A nanobody against a flagellar chaperone from Paenibacillus

We start with a nanobody that uses all three of its CDR loops, and some framework, to sit against a loop and its flanking helices on the target, a flagellar biosynthesis/type III secretory pathway chaperone from Paenibacillus. All structures and binding outcomes here are computed, not measured.

The target: MSAAPIVEVLSRMEDMYSELVRIGEAKTQVIIQNDIDSLVKLSQQESKCLKQLASLEQERGEAVRSFLQSKGIKSQLKLTVTEITKLIFDANERQEMLAVQERIRVVLEKLKFINDHNQTLIQQSIHFVEYQLNLHIDYSDQDMLYRRPEQAAPQFSRPGMMDTRA

The starting nanobody: DVQLVESGGGLVQAGGSLRLSCAASGFTGYEIAMYWGRQAPGKGREWVSGIEAGGGDTAYASSVKGRFTISRDNAKNTLYLQMNNLKPEDTALYYCARLVRDRGGGEADLYWGQGTQVTVSS

Backbone model:
Amino acid sequence: MSAAPIVEVLSRMEDMYSELVRIGEAKTQVIIQNDIDSLVKLSQQESKCLKQLASLEQERGEAVRSFLQSKGIKSQLKLTVTEITKLIFDANERQEMLAVQERIRVVLEKLKFINDHNQTLIQQSIHFVEYQLNLHIDYSDQDMLYRRPEQAAPQFSRPGMMDTRA
Amino acid sequence: DVQLVESGGGLVQAGGSLRLSCAASGFTGYEIAMYWGRQAPGKGREWVSGIEAGGGDTAYASSVKGRFTISRDNAKNTLYLQMNNLKPEDTALYYCARLVRDRGGGEADLYWGQGTQVTVSS
Repeated sequence: MSAAPIVEVLSRMEDMYSELVRIGEAKTQVIIQNDIDSLVKLSQQESKCLKQLASLEQERGEAVRSFLQSKGIKSQLKLTVTEITKLIFDANERQEMLAVQERIRVVLEKLKFINDHNQTLIQQSIHFVEYQLNLHIDYSDQDMLYRRPEQAAPQFSRPGMMDTRA
Repeated sequence: DVQLVESGGGLVQAGGSLRLSCAASGFTGYEIAMYWGRQAPGKGREWVSGIEAGGGDTAYASSVKGRFTISRDNAKNTLYLQMNNLKPEDTALYYCARLVRDRGGGEADLYWGQGTQVTVSS
């Protein structure tokens, strides 16, 4: 049995990671513009890609299991892609596996960079919104005598609307 | 220090039989499986047969299924390939391979022998 089914699933995973990069690049622009409606839509597209990746991960596991069984390995032994590649005797099949693995590594590095950048931008935007909200709350608090918001604040880590303090 | 040494190759007439042996020594990890591979002149490497360390599960390439039988003797740490009804297209350098995982749980590695020549004349 050839490794072609594994390479095919990995190639479809590469396509999904590339779509996540495209989505992440679009998210950078809408975060800078404070376009919340567009950010929500892009996050929904991102969630659909992640769901497809979860399904592809299951397909990859099935393809790997079938390949190992065809090589006389029936035990529930977990092998890395690098270890599986050593069982591919045909040089062309092995090169195809190594090539797709390298393309995935490259796109995941790009995706990590974009996600880290977007996370920084989101934190800066949250901080600005919290500053503006706290300024507004301060004016409102002088008109009111009720005791609230920070006292009822949850004990999560921090978004921080009422707790950054509140 | 690890060695895989194949033997039993030679010249044989079409329709004949040969039995290949592969003696393994110097390994300290846990064996996962052993394999026979072959390489004909001017061609790429071909997987021929495999057997899992437990000895019960075997697999064969379609080109040799029904003619070749893989077996092992764990007491002698030796892998065998019984080749029956040999054809000229079976002419190749035959080598064994051993997939071993380090006892520390590291990456599994595939070790190769130097090979033994099988030549089938028509």

Numbering runs sequentially along each chain, without an antibody scheme. Every residue we name from 68 to 89 is the target's, and all others are the binder's.

In CDR1, I32 and A33 rest on the target's L77 and I73 respectively, while Y35 lies against K71 and L87. In CDR2, E52 hydrogen bonds to the target loop. CDR3 sets L99 against L87 and forms salt bridges, from R101 to E83 and from E107 and D109 to K86. The framework's W47 and W112 meet the target's F89.

Our first design swaps E to D at position 52, G to Q at position 54 and L to Y at position 99. Predicted affinity is higher. Y99 keeps the leucine's contact with the target's L87, reaches I73 and hydrogen bonds to the backbone of E83, while Y35 gains a bond to the backbone of K71. The shorter D52 gives up its hydrogen bonds, and Q54 makes no lasting contact. Tyrosine, with its broad ring and polar tip, is the likeliest contributor, though it is not tested alone. This becomes the running best.

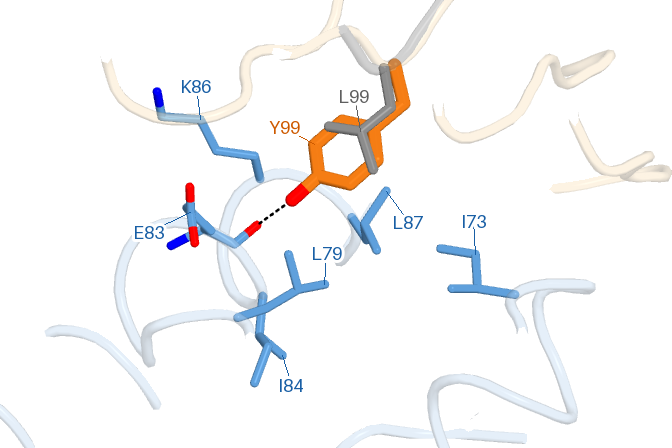
L to Y at position 99, with the old side chain gray, the new one orange and target residues, including I73, E83 and L87, blue. Here and below, any dashes link polar atoms that lie close in one sampled model; the text follows the consensus of the predictions, so the two can differ.

Next come I to G at position 32 and D to H at position 57. The pair is predicted to weaken binding greatly, and no reliable pose emerges. D57 only grazes the target, whereas I32 covers its I73 and L77, so removing that hydrophobic side chain may be the larger cost.

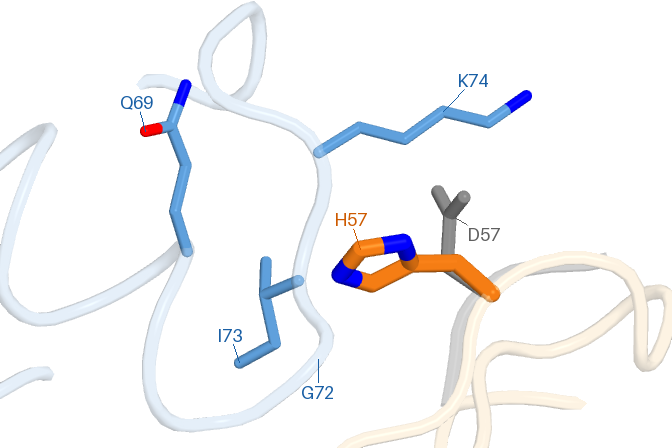
D to H at position 57, overlaid on the earlier pose beside the target's G72 and K74.

Back on the running best, we try A to S at position 33 and E to R at position 107. Predicted affinity is far lower. The new placement is uncertain, but serine would bring a polar group near the target's I73, and arginine would reverse a charge lying against T82 and E83.

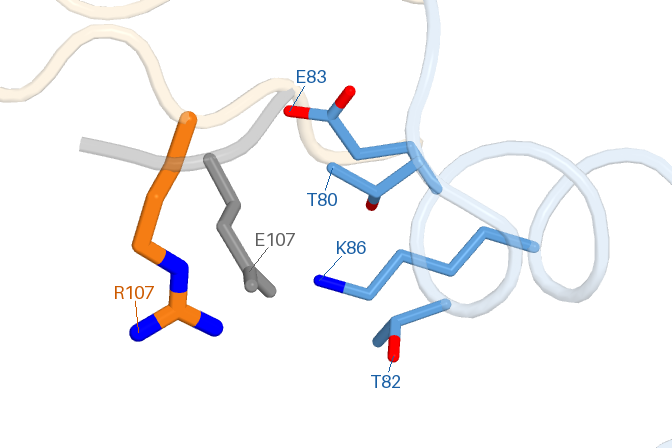
E to R at position 107, near the target's T82, E83 and K86.

Now take A to V at position 53, Y to L at position 99 and A to T at position 108. These swaps are predicted to weaken binding sharply. Leucine touches the target's K86 and L87 but loses tyrosine's hold on I73 and the E83 backbone, and Y35 lets go of K71. T108 shifts its backbone bond from E83 to K86, and position 53 stays off the interface. This fits a useful role for Y99 without proving it.

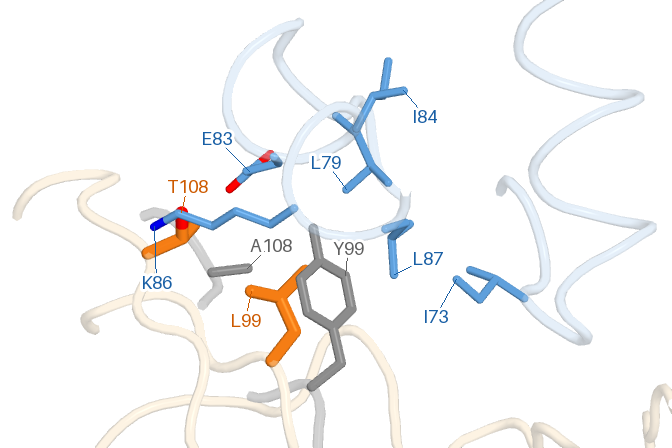
Y to L at position 99 and A to T at position 108, with the target's I73, E83, K86 and L87.

With D to W at position 52 and Y to W at position 99, predicted affinity is much lower. There is no trustworthy pose to inspect. Tryptophan lacks tyrosine's hydroxyl and may fit poorly between the target's I73 and L87, while W52 could crowd the loop that aspartate merely brushes.

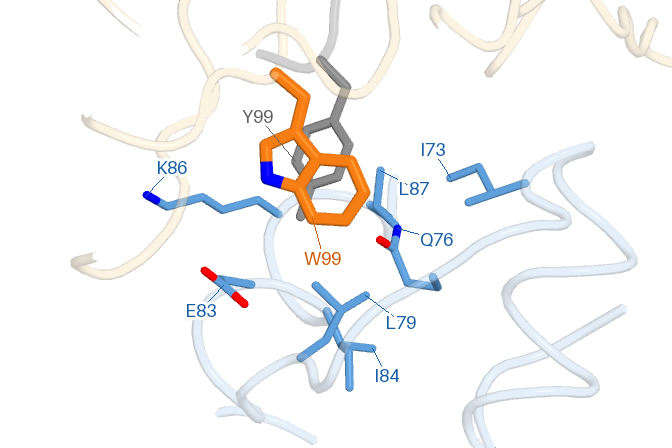
Y to W at position 99, among the target's I73, L79, E83 and L87.

Another design combines A to I at position 33, D to I at position 57 and D to Q at position 109. Its predicted affinity is far lower. Both isoleucines add packing along the target loop, but Q109 loses the salt bridge to K86, and Y35 parts from K71. The added hydrophobic contact apparently cannot make up for those losses.

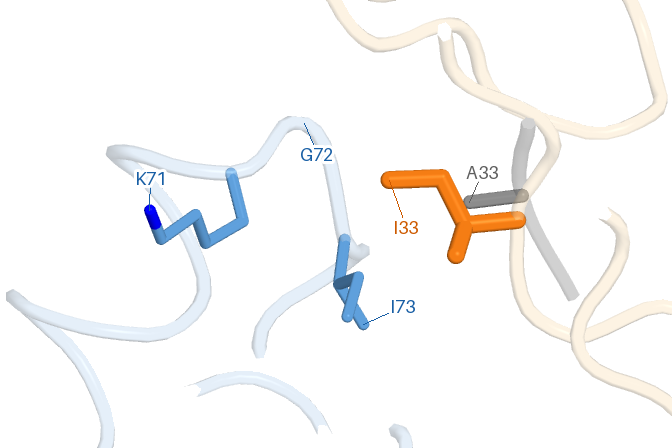
A to I at position 33, beside the target's K71, G72 and I73.

Swapping I to M at position 32, A to I at position 33 and Y to T at position 99 is predicted to weaken binding severely. The complex is left poorly defined. All three positions face the target's I73 in the running best, and threonine is probably too short to span I73 and L87 as tyrosine does.

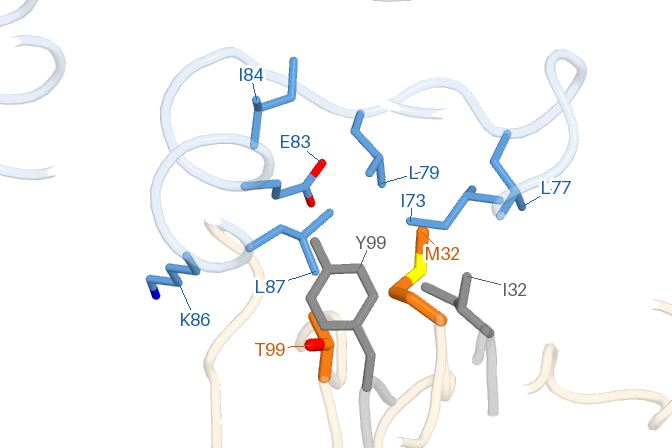
Y to T at position 99 and I to M at position 32, with the target's I73, L77 and L87.

What about E to I at position 107 and L to I at position 110? Predicted affinity is essentially unchanged. I107 loses the target's T82 but still leans on E83, and I110 meets F89 as leucine does, now joined by Y35. An acid at 107 therefore seems dispensable. The running best stays as it is.

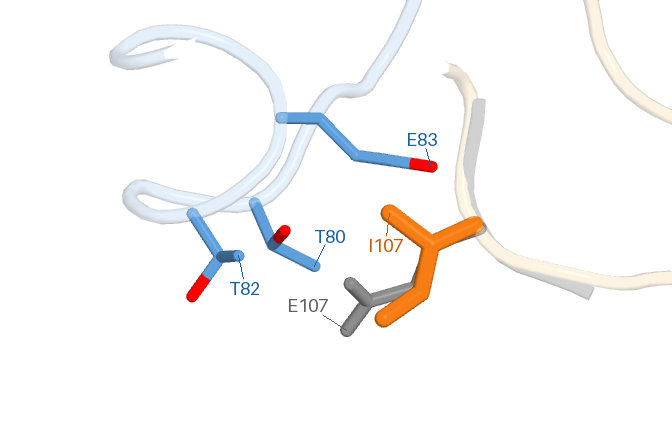
E to I at position 107, near the target's T80, T82 and E83.

We turn to I to M at position 32, A to L at position 59 and R to Y at position 101. Predicted affinity ends up much lower, with no dependable pose. Tyrosine cannot replace arginine's salt bridge to the target's E83, and the other swaps may disturb packing on K71, I73 and L77.

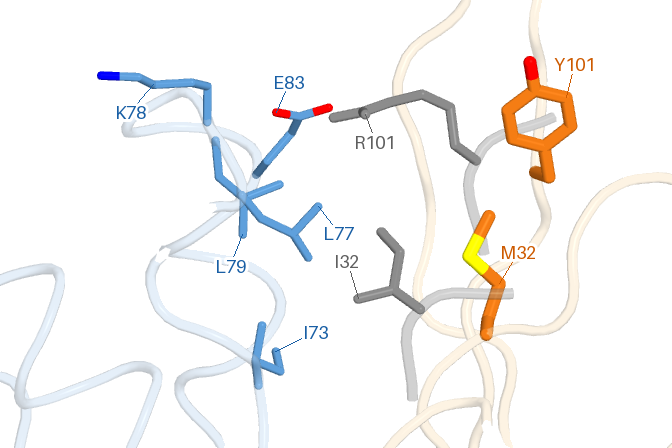
R to Y at position 101 and I to M at position 32, overlaid on the earlier pose near the target's I73, L77 and E83.

Pairing Y to D at position 35 with Y to Q at position 99 is predicted to weaken binding drastically. We have only the old contacts to go on. Both rings lie on the target's L87, and smaller polar replacements would plausibly leave that hydrophobic surface poorly covered.

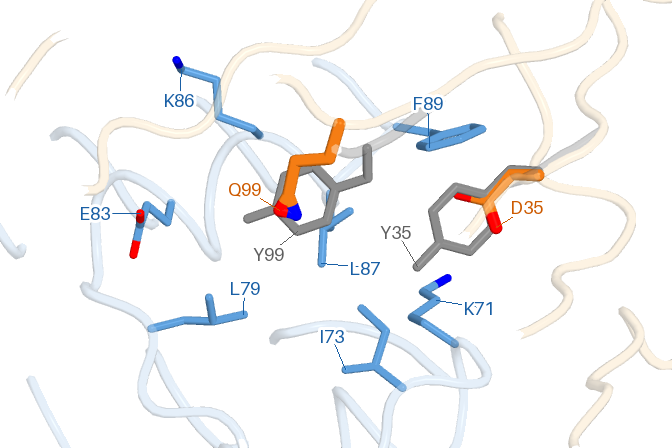
Y to Q at position 99 and Y to D at position 35, overlaid on the earlier pose with the target's K71, I73 and L87.

Y to D at position 35 also appears with G to R at position 50 and L to V at position 110. Predicted affinity is again far lower, and the binder cannot be placed with confidence. Aspartate removes the ring from the target's K71 and L87, arginine would add bulk and like charge beside K71, and valine may fall short of F89.

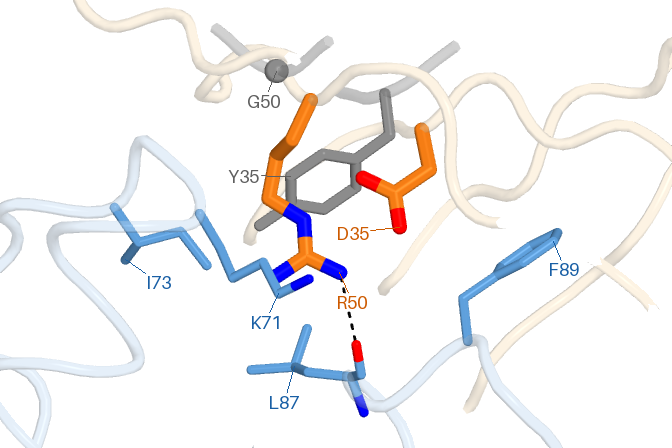
Y to D at position 35 and G to R at position 50, near the target's K71, L87 and F89.

Consider I to P at position 32 with A to L at position 59. They are predicted to weaken binding greatly. Lacking a credible pose, we can only suggest that proline distorts CDR1 where it meets the target's I73 and L77, or that leucine is too large for alanine's place against K71.

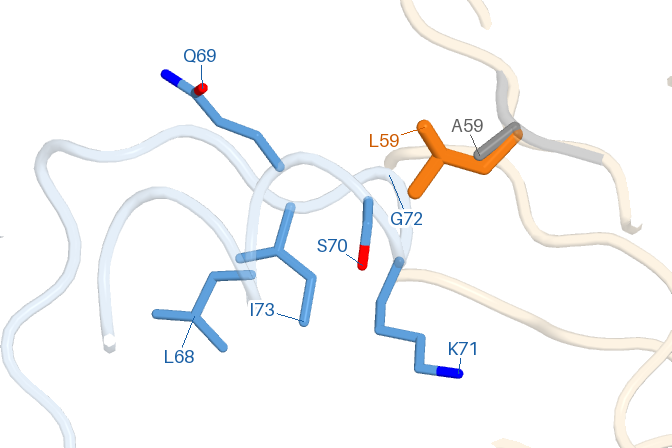
A to L at position 59, overlaid on the earlier pose beside the target's S70, K71 and G72.

The next design carries A to V at position 53, Y to L at position 99 and R to L at position 101. Its predicted affinity is much lower, and its pose is unresolved. Position 53 has no contact to lose, so suspicion falls on removing both the tyrosine's hydrogen bond and the arginine's salt bridge to the target's E83.

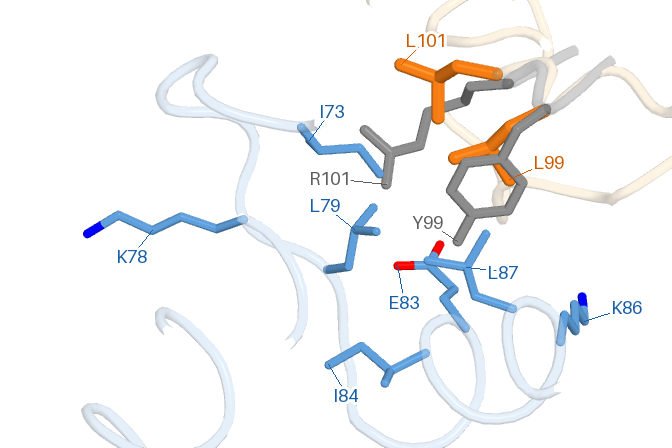
Y to L at position 99 and R to L at position 101, with the target's I73, E83 and L87.

Now we make Y to W at position 35, R to H at position 101 and E to K at position 107. Together they are predicted to weaken binding sharply. W35 keeps the bond to the target's K71 backbone and spreads onto I73 and F89. However, H101 loses the E83 salt bridge, K107 only skims E83, and L110 leaves F89. The losses in CDR3 may outweigh the larger ring's packing.

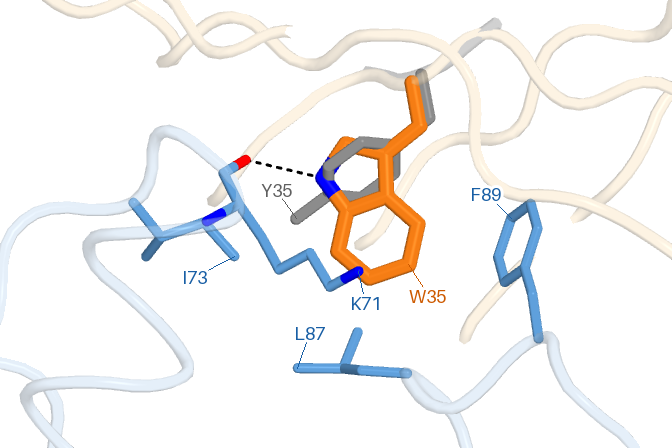
Y to W at position 35, among the target's K71, I73, L87 and F89.

When Y to W at position 35 comes instead with R to L at position 101 and D to S at position 109, predicted affinity is also far lower. W35 still bonds to the target's K71 and L101 finds L77, but the salt bridges to E83 and K86 are gone. Those are a plausible cause, although the tryptophan may share the blame.

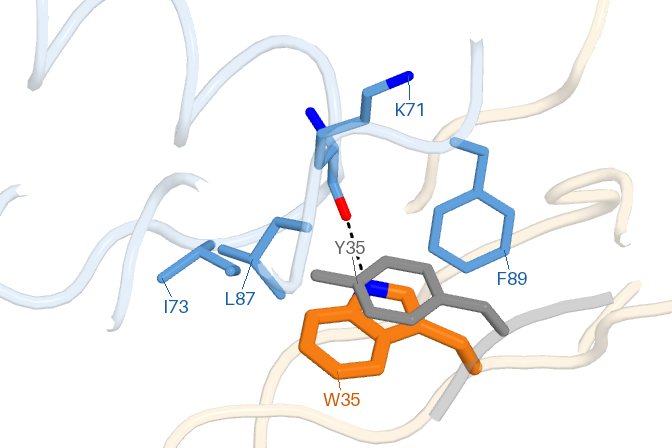
Y to W at position 35 in this design, with the target's K71, I73 and L87.

Then we have M to L at position 34 and G to S at position 55. These are predicted to strengthen binding. Position 34 has no stable target contact before or after, and S55 just brushes K74, so direct contacts explain little. The effect may be indirect: D52 gains hydrogen bonds to the backbone of G72 and K74, and L110 reaches L87, though A59 leaves K71. Both swaps join the running best.

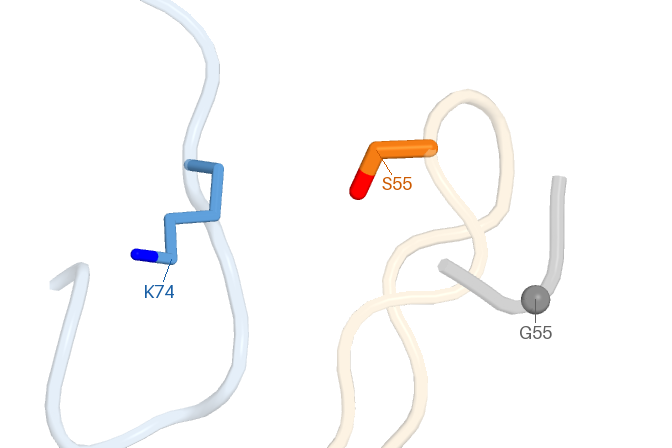
G to S at position 55 beside the target's K74, with the old binder overlaid on the new pose.

On that background come Y to R at position 30, Y to F at position 35 and G to D at position 104. Predicted affinity is higher still. F35 gives up the hydrogen bond to the target's K71 but keeps packing on K71 and L87 and adds I73, while A59 returns to K71. The ring thus seems to matter more than the hydroxyl. Positions 30 and 104 remain out of steady contact, yet could contribute. All three swaps are carried forward.

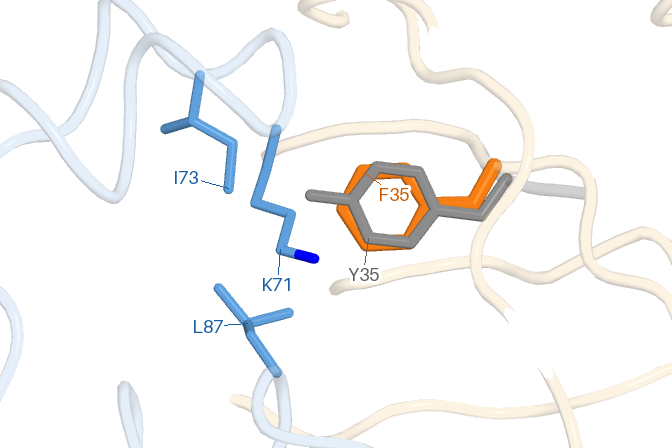
Y to F at position 35, with the target's K71, I73 and L87.

From there, D to T at position 52, T to R at position 58 and D to T at position 109 are predicted to weaken binding. T52 bonds to the target's G72 but loses aspartate's bonds to K74 and S75, R58 finds no partner, and T109 gives up the K86 salt bridge. Losing either acid could account for the drop, and the swaps are discarded.

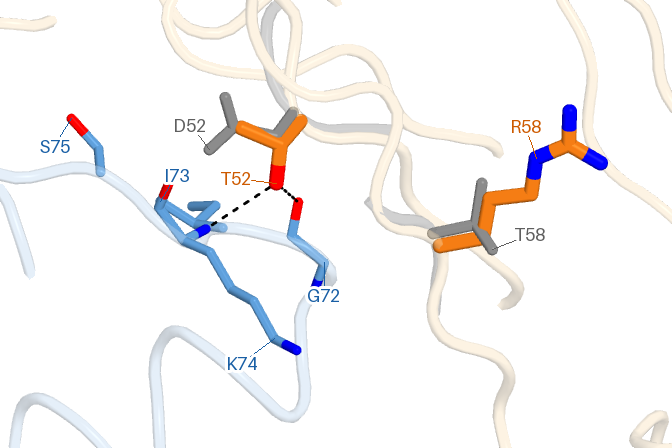
D to T at position 52 and T to R at position 58, along the target's G72, I73, K74 and S75.

The best design overall therefore adds R30, L34, F35, D52, Q54, S55, Y99 and D104 to the starting nanobody. Its predicted affinity is far higher than the start's, and its interface is modelled with moderate confidence.

Its sequence: DVQLVESGGGLVQAGGSLRLSCAASGFTGREIALFWGRQAPGKGREWVSGIDAQSGDTAYASSVKGRFTISRDNAKNTLYLQMNNLKPEDTALYYCARYVRDRDGGEADLYWGQGTQVTVSS

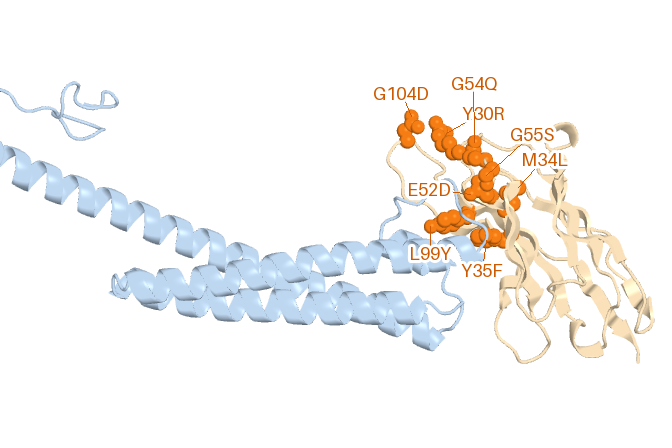
The whole final complex, with the target pale blue, the binder pale orange and side chains that differ from the start as orange spheres.

So what does this target want? Swaps always come in groups here, so each preference is an inference. The predictions favor aromatic rings over the target's I73 and L87, with phenylalanine or tyrosine at binder position 35 and tyrosine at 99, which also bonds to the E83 backbone. Around them they favor hydrophobic support, from I32 on I73 and from W47, W112 and leucine or isoleucine at 110 on F89. They also favor matched polar partners: arginine at 101 for E83, aspartate at 109 for K86, and aspartate at 52 for the loop from G72 to S75.

Position 107 appears to tolerate isoleucine, though designs with a positive charge there fare poorly. The predictions also argue against replacing Y99 or I32, putting an acid at 35, enlarging A33 or A59, and trading the CDR3 salt bridges for extra packing.